# Minibinder design against a NifU N-terminal domain protein

The target is the NIF system FeS cluster assembly NifU N-terminal domain-containing protein from Candidatus Woykebacteria.

Target sequence: MNMYKELILEHYQNPQNWGDLSGANVTQLGNNPLCGDVICLKLKIKQGKLADFKYIAQGCALSVACASLLSEEIIGLRLNELINYSKEDMSRLTGIELTPSRLKCSLLALETLKEALRKYVTEKV

Starting minibinder: MSERSESRAEARREIRELQRELRRLFQRLIRAERRGGDDDEIEEIEEEIVRLIIEIREIRREALA

A model of the two together, with the target as the first chain:
């Protein structure tokens, strides 16, 4: 368990894939109104795959770290794999149990990503 | 109380104020979207949200350096 706490702190202090994305074709804002955490995602979707992913975020260590951890796992995946990505997958990435108190912070990036994908798929139809 | 400790406390107060502004901006955005608001208004609010996220991170990096 101490190893996972170190992982969270590392990704909070040095978040991976942070920033803007040149050539993004999807932008999505998300927030957790209970604690005020916010995220802005930029996606490049090509040929049914997530070709690139960037974000910026402000929030607790867990929410920023989860965005960073997720970003490392999702680039290159097909959209149908991403839509089915679960809270159990996030628990696996972080190595922590997603209790009710941790749930909103842990899932901000994933839920924002799913919102973006739902809108993208709907607009193409 | 050291100058470094006082400087960090001031940075934390500034961040809290910016976080409150972020919450207000998100409320404005939600209301504008519900009204079917002007695309220019919505874009302006979104740009300000992005600016505040970046500003908060800059303050944190400087205060922790």
């Amino acid at each position: 368990m101490n190893m996972y706490k170190e992982l969270i702190l590392e990704h909070y202090q040095n978040p991976q894939n942070w920033g803007d994305l040149s050539g993004a074709n999807v932008t999505q804002l998300g927030n957790n109104p209970l604690c005020g955490d916010v995220i802005c995602l930029k996606l490049k979707i090509k040929q049914g795959k997530l070709a690139d992913f960037k974000y910026i975020a402000q929030g607790c260590a867990l929410s920023v770290a989860c965005a960073s951890l997720l970003s490392e796992e999702i680039i290159g995946l097909r959209l149908n794999e991403l839509i089915n990505y679960s809270k159990e997958d996030m628990s696996r990435l972080t190595g922590i149990e997603l209790t009710p108190s941790r749930l909103k912070c842990s899932l901000l990036a994933l839920e924002t990503l799913k919102e973006a994908l739902r809108k993208y798929v709907t607009e193409k139809v | 109380m050291s100058e470094r400790s006082e400087s960090r406390a001031e940075a934390r107060r500034e961040i809290r104020e910016l976080q409150r502004e972020l919450r207000r901006l998100f409320q404005r955005l939600i209301r504008a979207e519900r009204r079917g608001g002007d695309d220019d208004e919505i874009e302006e609010i979104e740009e300000e949200i992005v600016r505040l996220i970046i500003e908060i991170r800059e303050i944190r990096r400087e205060a922790l350096a």

All structures here are models of the target with the binder, and the binding outcomes are predicted from them, not measured.

## 1. F26M, L29A and R57A

In the binder's first helix, Phe26 rests on target Leu29, Gly30, Asn31 and Val38, and Leu29 grazes the target's own Leu29. Binder Arg57, in the second helix, lies against target Pro15 and Trp18. Replacing all three is expected to reduce affinity, so the starting design remains the baseline. No reliable pose emerges, perhaps because side-chain bulk is lost from separate patches at once.

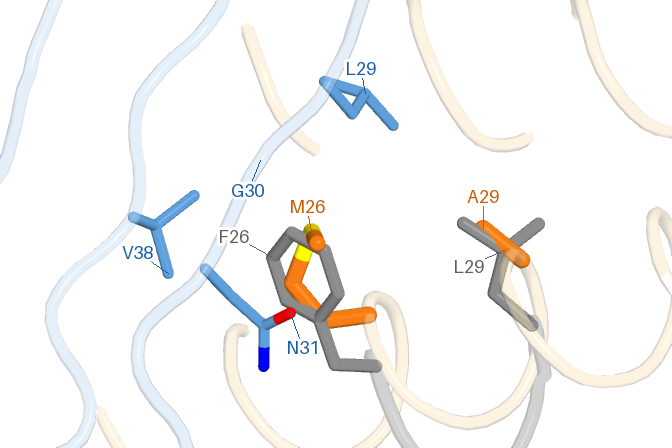
F26M and L29A near target Leu29, Gly30, Asn31 and Val38, with old side chains in gray, new ones in orange and target residues in blue. Only one of the repeated predictions is pictured each time, with dashes for its possible hydrogen bonds; the discussion ignores those that don't recur across predictions.

## 2. R57H

Binder Arg57, which meets target Pro15 and Trp18, changes alone. The substitution is predicted to be harmless but brings no clear gain, and the baseline stays. His57 keeps the Trp18 contact and loses Pro15, suggesting that a ring can stand in for arginine against the tryptophan.

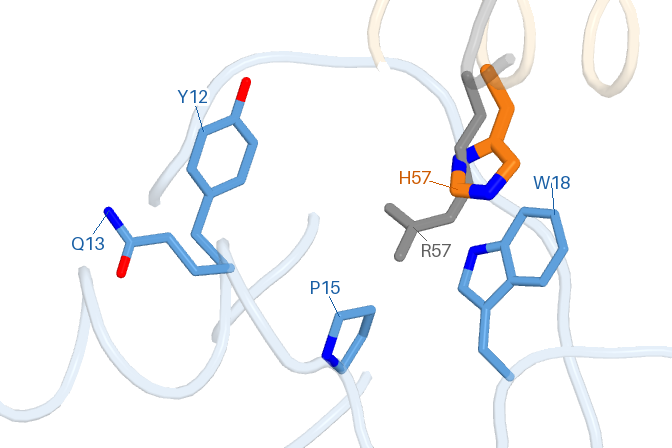
R57H beside target Tyr12, Gln13, Pro15 and Trp18.

## 3. E43N and R57A

Binder Glu43, in the second helix, has no consistent target contact, while Arg57 covers target Pro15 and Trp18. This mutant is predicted to be harmful and is dropped. Its placement is uncertain. Alanine probably cannot cover Trp18 as arginine and histidine do, although E43N may also contribute.

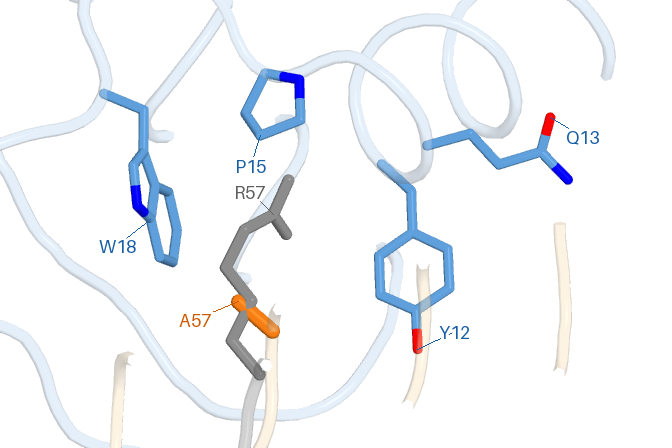
R57A near target Gln13, Pro15 and Trp18.

## 4. R23T, F26Y and E46M

Binder Arg23 brushes target Gly36, Phe26 sits on the patch around target Asn31 and Val38, and Glu46 leans on target Leu29 from the second helix. Together, the substitutions are expected to reduce affinity, and none is kept. With no dependable pose, the contacts cannot show which is responsible.

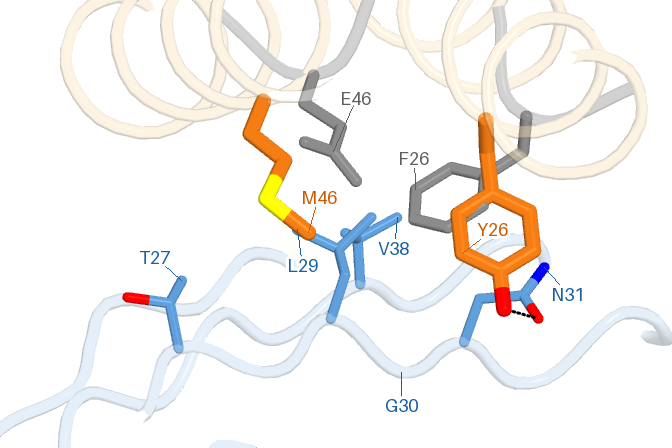
F26Y and E46M with target Thr27, Leu29, Asn31 and Val38.

## 5. I53W

Binder Ile53, in the second helix, presses on the target's strands at Val38, Ile56 and Ala57. Tryptophan here is predicted to be harmful, leaving the baseline unchanged. The mutant finds no convincing pose, plausibly because the large indole cannot fit where the helix runs close to the target.

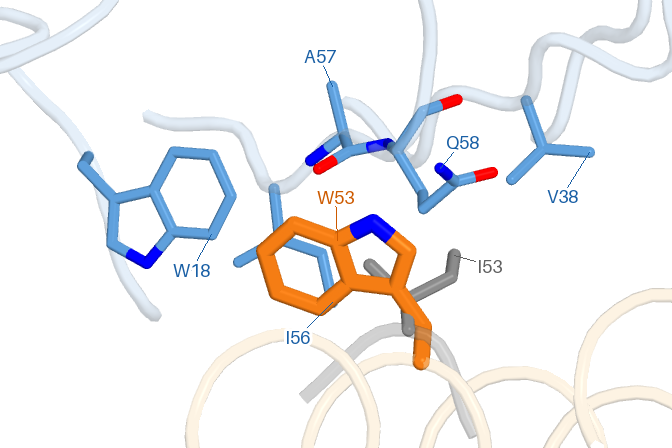
I53W overlaid on the baseline pose, near target Trp18, Val38, Ile56 and Ala57.

## 6. F26Y, V50M and I54V

Binder Phe26 contacts target Leu29, Gly30, Asn31 and Val38, while Val50 and Ile54, in the second helix, both touch target Ile56. The combination is expected to enhance affinity and becomes the baseline.

Tyr26 keeps the ring's contacts and adds a hydrogen bond to the backbone of target Gly30. The longer Met50 reaches target Cys40 as well as Ile56, Val54 stays on Ile56, and binder Leu22 picks up target Val38. The added bond and wider packing could both help. F26Y also appeared in mutant 4, so it is no guarantee of a gain.

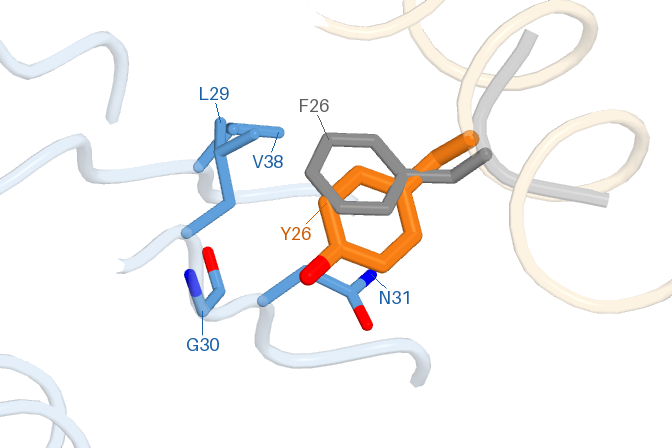
F26Y against target Leu29, Gly30, Asn31 and Val38.

## 7. R16A and R57A

Binder Arg16, in the first helix, has no regular partner on the target. Arg57 now hydrogen-bonds to the backbone of target Gln13 besides covering Pro15 and Trp18. A sharp reduction in affinity is expected from the two alanines, which are discarded. The pose becomes unreliable. Losing Arg57's contacts is the likelier cause, though R57A is not tested alone.

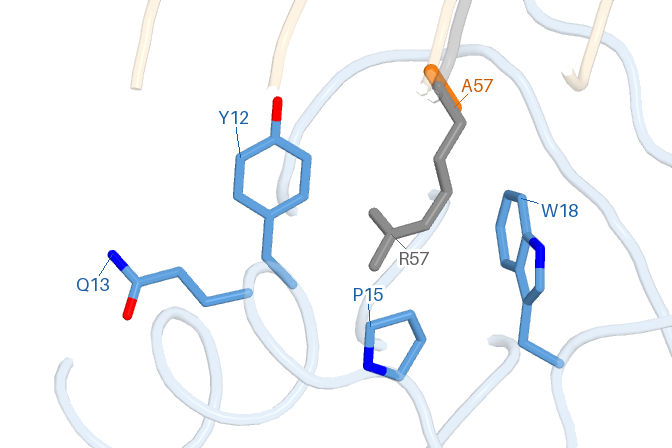
R57A alongside target Tyr12, Gln13, Pro15 and Trp18.

## 8. E47R

Binder Glu47 lies in the second helix and makes no lasting contact with the target. Reversing its charge is predicted to be very harmful, so glutamate stays. The mutant cannot be placed with confidence, and direct contacts do not explain why. Altered charge balance within the binder is one possibility.

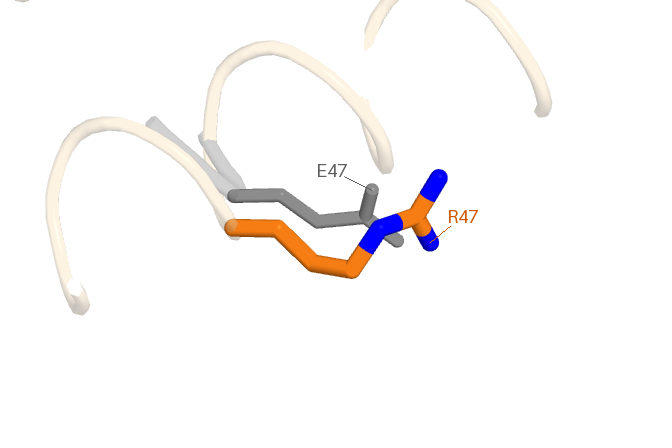
E47R, with no target residue close enough to be drawn.

## 9. Y26F and E46P

Binder Tyr26 packs around target Asn31 and Val38 and bonds to the Gly30 backbone, while Glu46 touches target Leu29. This pair is expected to reduce affinity greatly and is not retained. No trustworthy pose results. Phenylalanine lacks the hydroxyl, and proline tends to break a helix, so either could matter.

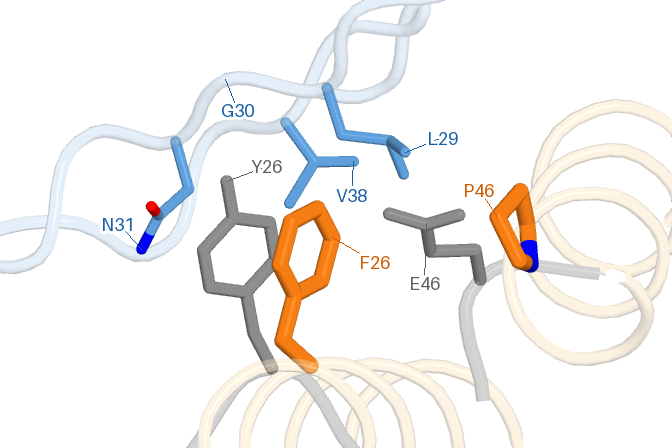
Y26F and E46P near target Leu29, Gly30, Asn31 and Val38.

## 10. R23L, I49M and I53Q

Binder Arg23 has no stable contact in this baseline. In the second helix, Ile49 meets target Leu29, and Ile53 meets target Val38, Ile56, Ala57 and Gln58. The mutant is predicted to be very harmful and is set aside. Its pose is unresolved. Burying a polar glutamine against a largely nonpolar patch may be costly, but the substitutions cannot be separated.

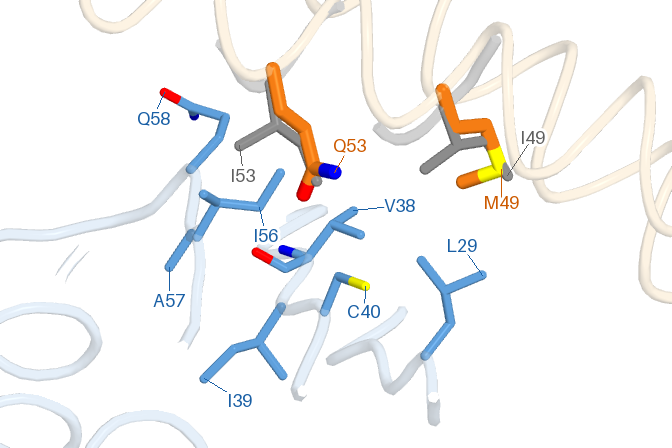
I53Q and I49M overlaid on the baseline pose, near target Leu29, Val38, Ile56 and Gln58.

## 11. I53G and A65N

Binder Ile53 sits on target Val38 and the stretch from Ile56 to Gln58, while Ala65, at the C-terminal tip, has no steady partner. The pair is predicted to be helpful, and both enter the baseline.

The binder shifts. The Gly53 backbone hydrogen-bonds to target Trp18, and Asn65 just brushes target Asn14. Binder Tyr26 gives up packing on target Gly30 and Asn31 to lie on Cys40 and bond to its backbone, while binder Leu22 moves from target Val38 to Ile56. Removing the side chain at 53 probably lets the helix settle closer, though a share for A65N cannot be excluded.

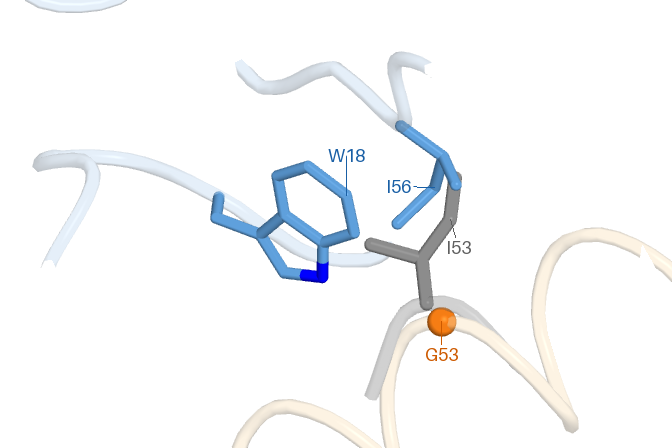
I53G with target Trp18 and Ile56, the old binder overlaid on the new pose.

## 12. Q19R, E46M and G53I

Binder Gln19, in the first helix, lightly touches target Gln58, Glu46 grazes target Thr27, and Gly53 bonds to target Trp18. Affinity is expected to be much reduced with these substitutions, so the baseline holds. The model gives no firm pose. Isoleucine at 53 may obstruct the shifted arrangement, but the other changes could share the cost.

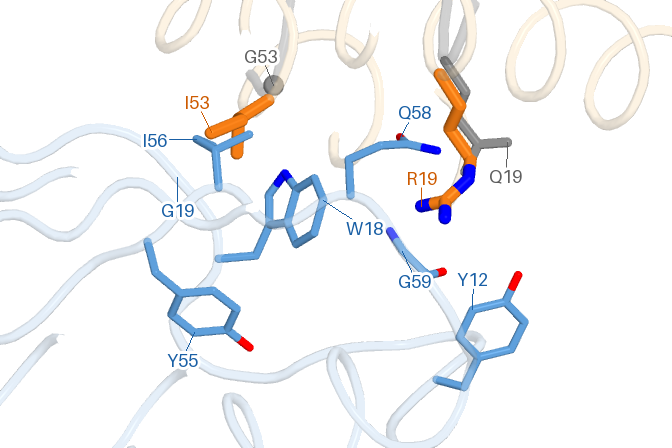
G53I and Q19R overlaid on the baseline pose, near target Tyr12, Trp18, Ile56 and Gln58.

## 13. R23E, R57A and R60K

Binder Arg23 skims target Gln58. Arg57 lies on target Trp18 and bonds to its backbone, and Arg60, further along the second helix, rests on target Pro15. Exchanging all three arginines is predicted to be very harmful, and they are left in place. The mutant has no settled pose, possibly because its hold on the target's Pro15–Trp18 loop weakens.

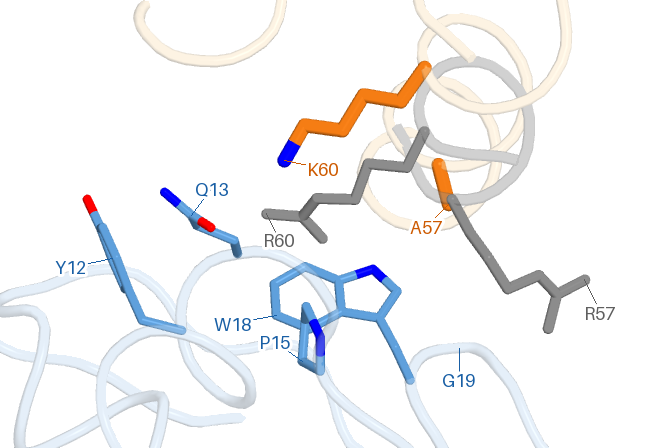
R60K and R57A near target Gln13, Pro15, Trp18 and Gly19.

## 14. I49W

Binder Ile49 now only grazes target Ile56. Tryptophan in its place is expected to reduce affinity and is not carried forward.

Trp49 spreads over target Val38, Cys40, Ile56, Ala57 and Gln58 and bonds to the Ile56 backbone. However, binder Leu22 loses target Ile56, and binder Tyr26 loses target Leu29 and its Cys40 backbone bond, turning toward Asn31 and Gly36. The indole seems to win its contacts by displacing more useful ones.

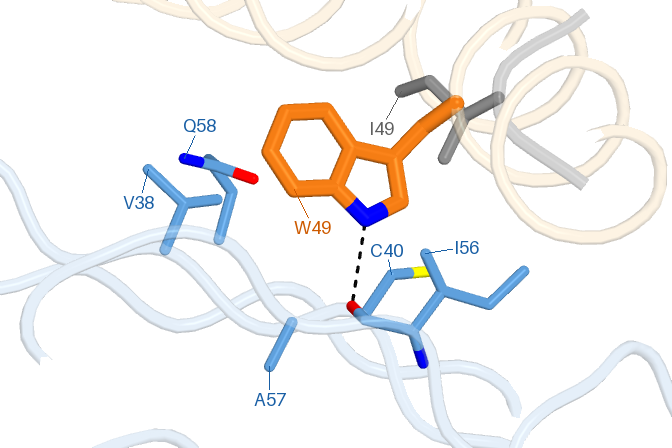
I49W among target Val38, Cys40, Ile56, Ala57 and Gln58.

## 15. Q19R

Binder Gln19, at the edge of target Gln58, is now replaced alone. Arginine is predicted to be harmful, and the baseline keeps glutamine. Arg19 packs against target Tyr12 and hydrogen-bonds to both Tyr12 and the Gly59 backbone. These contacts do not account for the loss, although pinning down a long, charged side chain can cost more than its bonds repay.

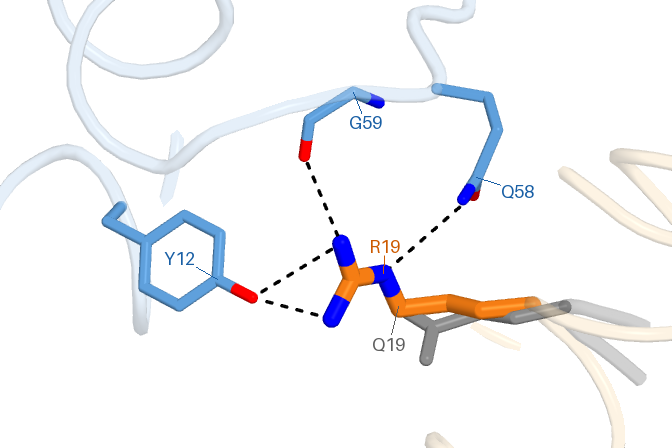
Q19R with target Tyr12, Gln58 and Gly59.

## 16. I30V, E46N and M50F

Binder Ile30, in the first helix, contacts target Asn31, and Glu46 barely reaches target Thr27. Met50 lies among target Asp20, Cys40, Lys42 and Ile56. This set is expected to enhance affinity and forms the new baseline.

Phe50 keeps methionine's partners and adds target Gly19, Leu41 and Tyr55. Val30 remains on Asn31, and Asn46 grazes Thr27 and Cys40. Binder Gln19 and Arg23 gain backbone hydrogen bonds with target Gln58 as Tyr26 leaves it, and binder Glu33 meets target Leu29. The ring's fuller fit between loop and strands is a likely contributor, though it is not isolated.

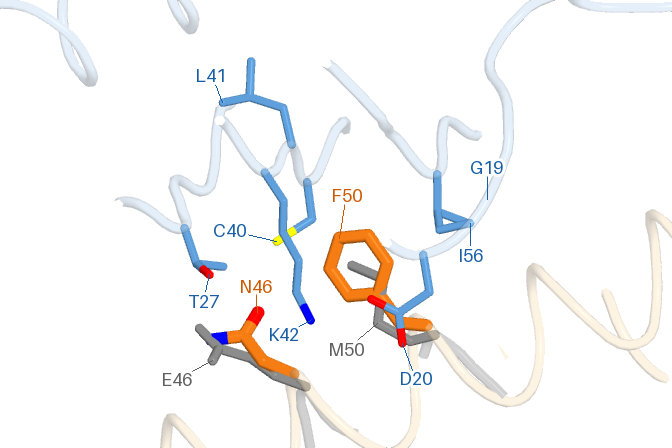
M50F and E46N near target Gly19, Asp20, Thr27, Cys40, Lys42 and Ile56.

## 17. N46M

Binder Asn46 makes only glancing contact with target Thr27 and Cys40. Methionine is predicted to be helpful here and joins the baseline.

Met46 packs on target Cys40, and binder Tyr26 regains target Gln58. The bonds from binder Gln19 and Arg23 to Gln58 disappear, as does binder Val54's contact with target Gly19. A flexible, nonpolar side chain probably suits the cysteine better than an amide. Met46 was also in mutants 4 and 12, where the accompanying substitutions or different surroundings may have hidden its value.

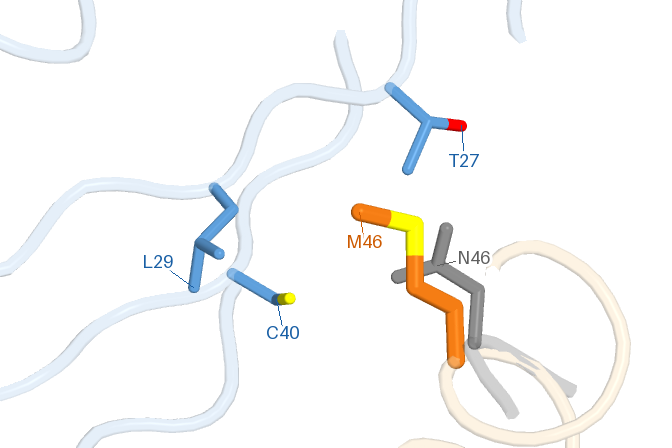
N46M beside target Thr27, Leu29 and Cys40.

## 18. L29Y

Binder Leu29 packs against the target's Leu29. With tyrosine, a large reduction in affinity is expected, so leucine stays. Tyr29 finds no steady partner and the binder moves. Binder Tyr26 loses target Ile39 and Cys40, including the Cys40 backbone bond, and instead packs on and bonds to Asn31. The bigger ring apparently fits poorly where the leucines met, unsettling the neighboring contacts.

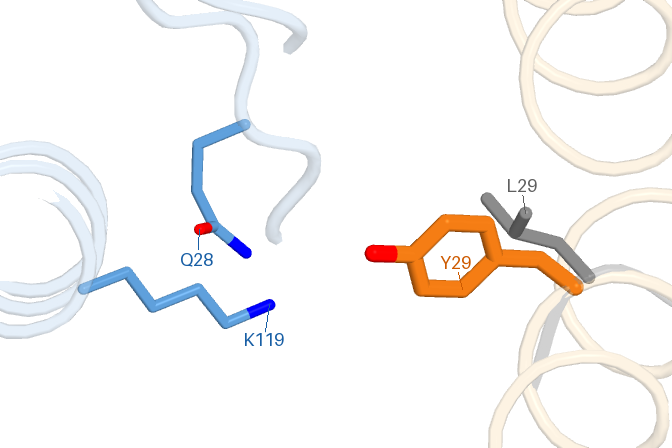
L29Y with target Gln28 and Lys119, the old binder overlaid on the new pose.

## 19. E33K, I49V and G53I

Binder Glu33, in the first helix, touches target Leu29, Ile49 rests on target Ile56, and Gly53 bonds to target Trp18. The mutant is predicted to be very harmful and does not replace the baseline. It has no reliable pose. As in mutant 12, isoleucine may crowd position 53, but the charge reversal and shorter valine could also contribute.

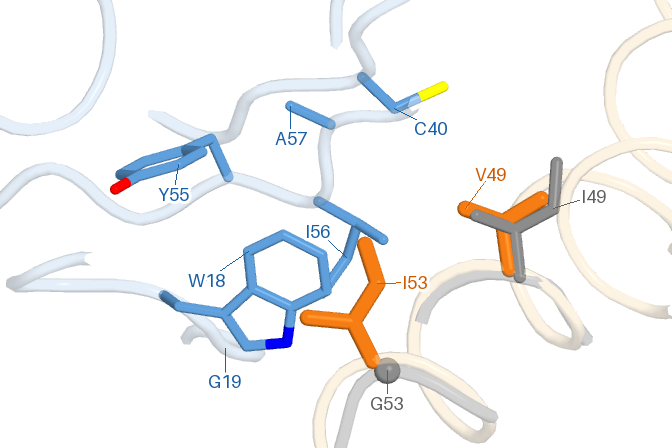
G53I and I49V overlaid on the baseline pose, near target Trp18, Gly19, Cys40 and Ile56.

## What this target wants

The best design is mutant 17, which differs from the start by F26Y, I30V, E46M, V50F, I53G, I54V and A65N. Its interface is modeled with confidence, and its predicted affinity is greatly enhanced.

Final sequence: MSERSESRAEARREIRELQRELRRLYQRLVRAERRGGDDDEIEEIMEEIFRLGVEIREIRREALN

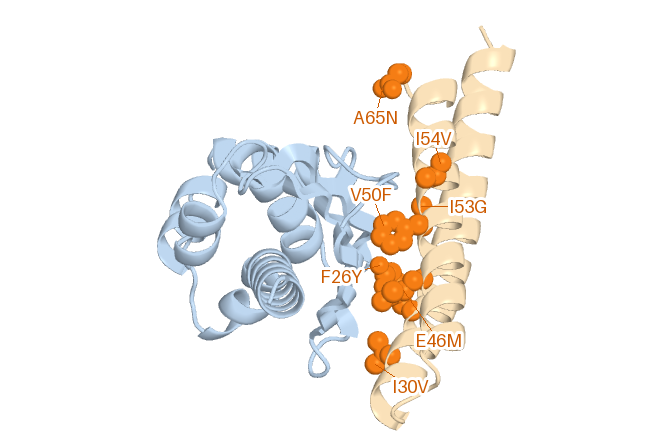
The final complex, with the target in pale blue, the binder in pale orange and side chains that differ from the start as orange spheres.

The predictions favor two aromatic anchors on the binder. Tyr26 lies across the target's strands and hydrogen-bonds to the Cys40 and Ile56 backbones, while Phe50 spans from the target's Gly19–Asp20 loop to Cys40, Lys42, Tyr55 and Ile56. Medium-sized nonpolar side chains surround them, with binder Leu22 and Ile49 on target Ile56, Met46 on target Cys40, and Leu29 on the target's Leu29.

At the target's Pro15–Trp18 loop, the models favor glycine at binder position 53, whose backbone bonds to Trp18, and a side chain at 57 large enough to cover the tryptophan. Arginine does this, as did histidine in the starting design. Binder Arg60 covers target Pro15.

The predictions disfavor tryptophan at binder positions 49 and 53, tyrosine at 29, and arginine at 19 or 47. Alanine at 57, proline at 46 and a return to isoleucine at 53 are also suspect, though tested only in combinations. Extra contacts alone are a poor guide, especially when they pull binder Tyr26 away from its bond to target Cys40.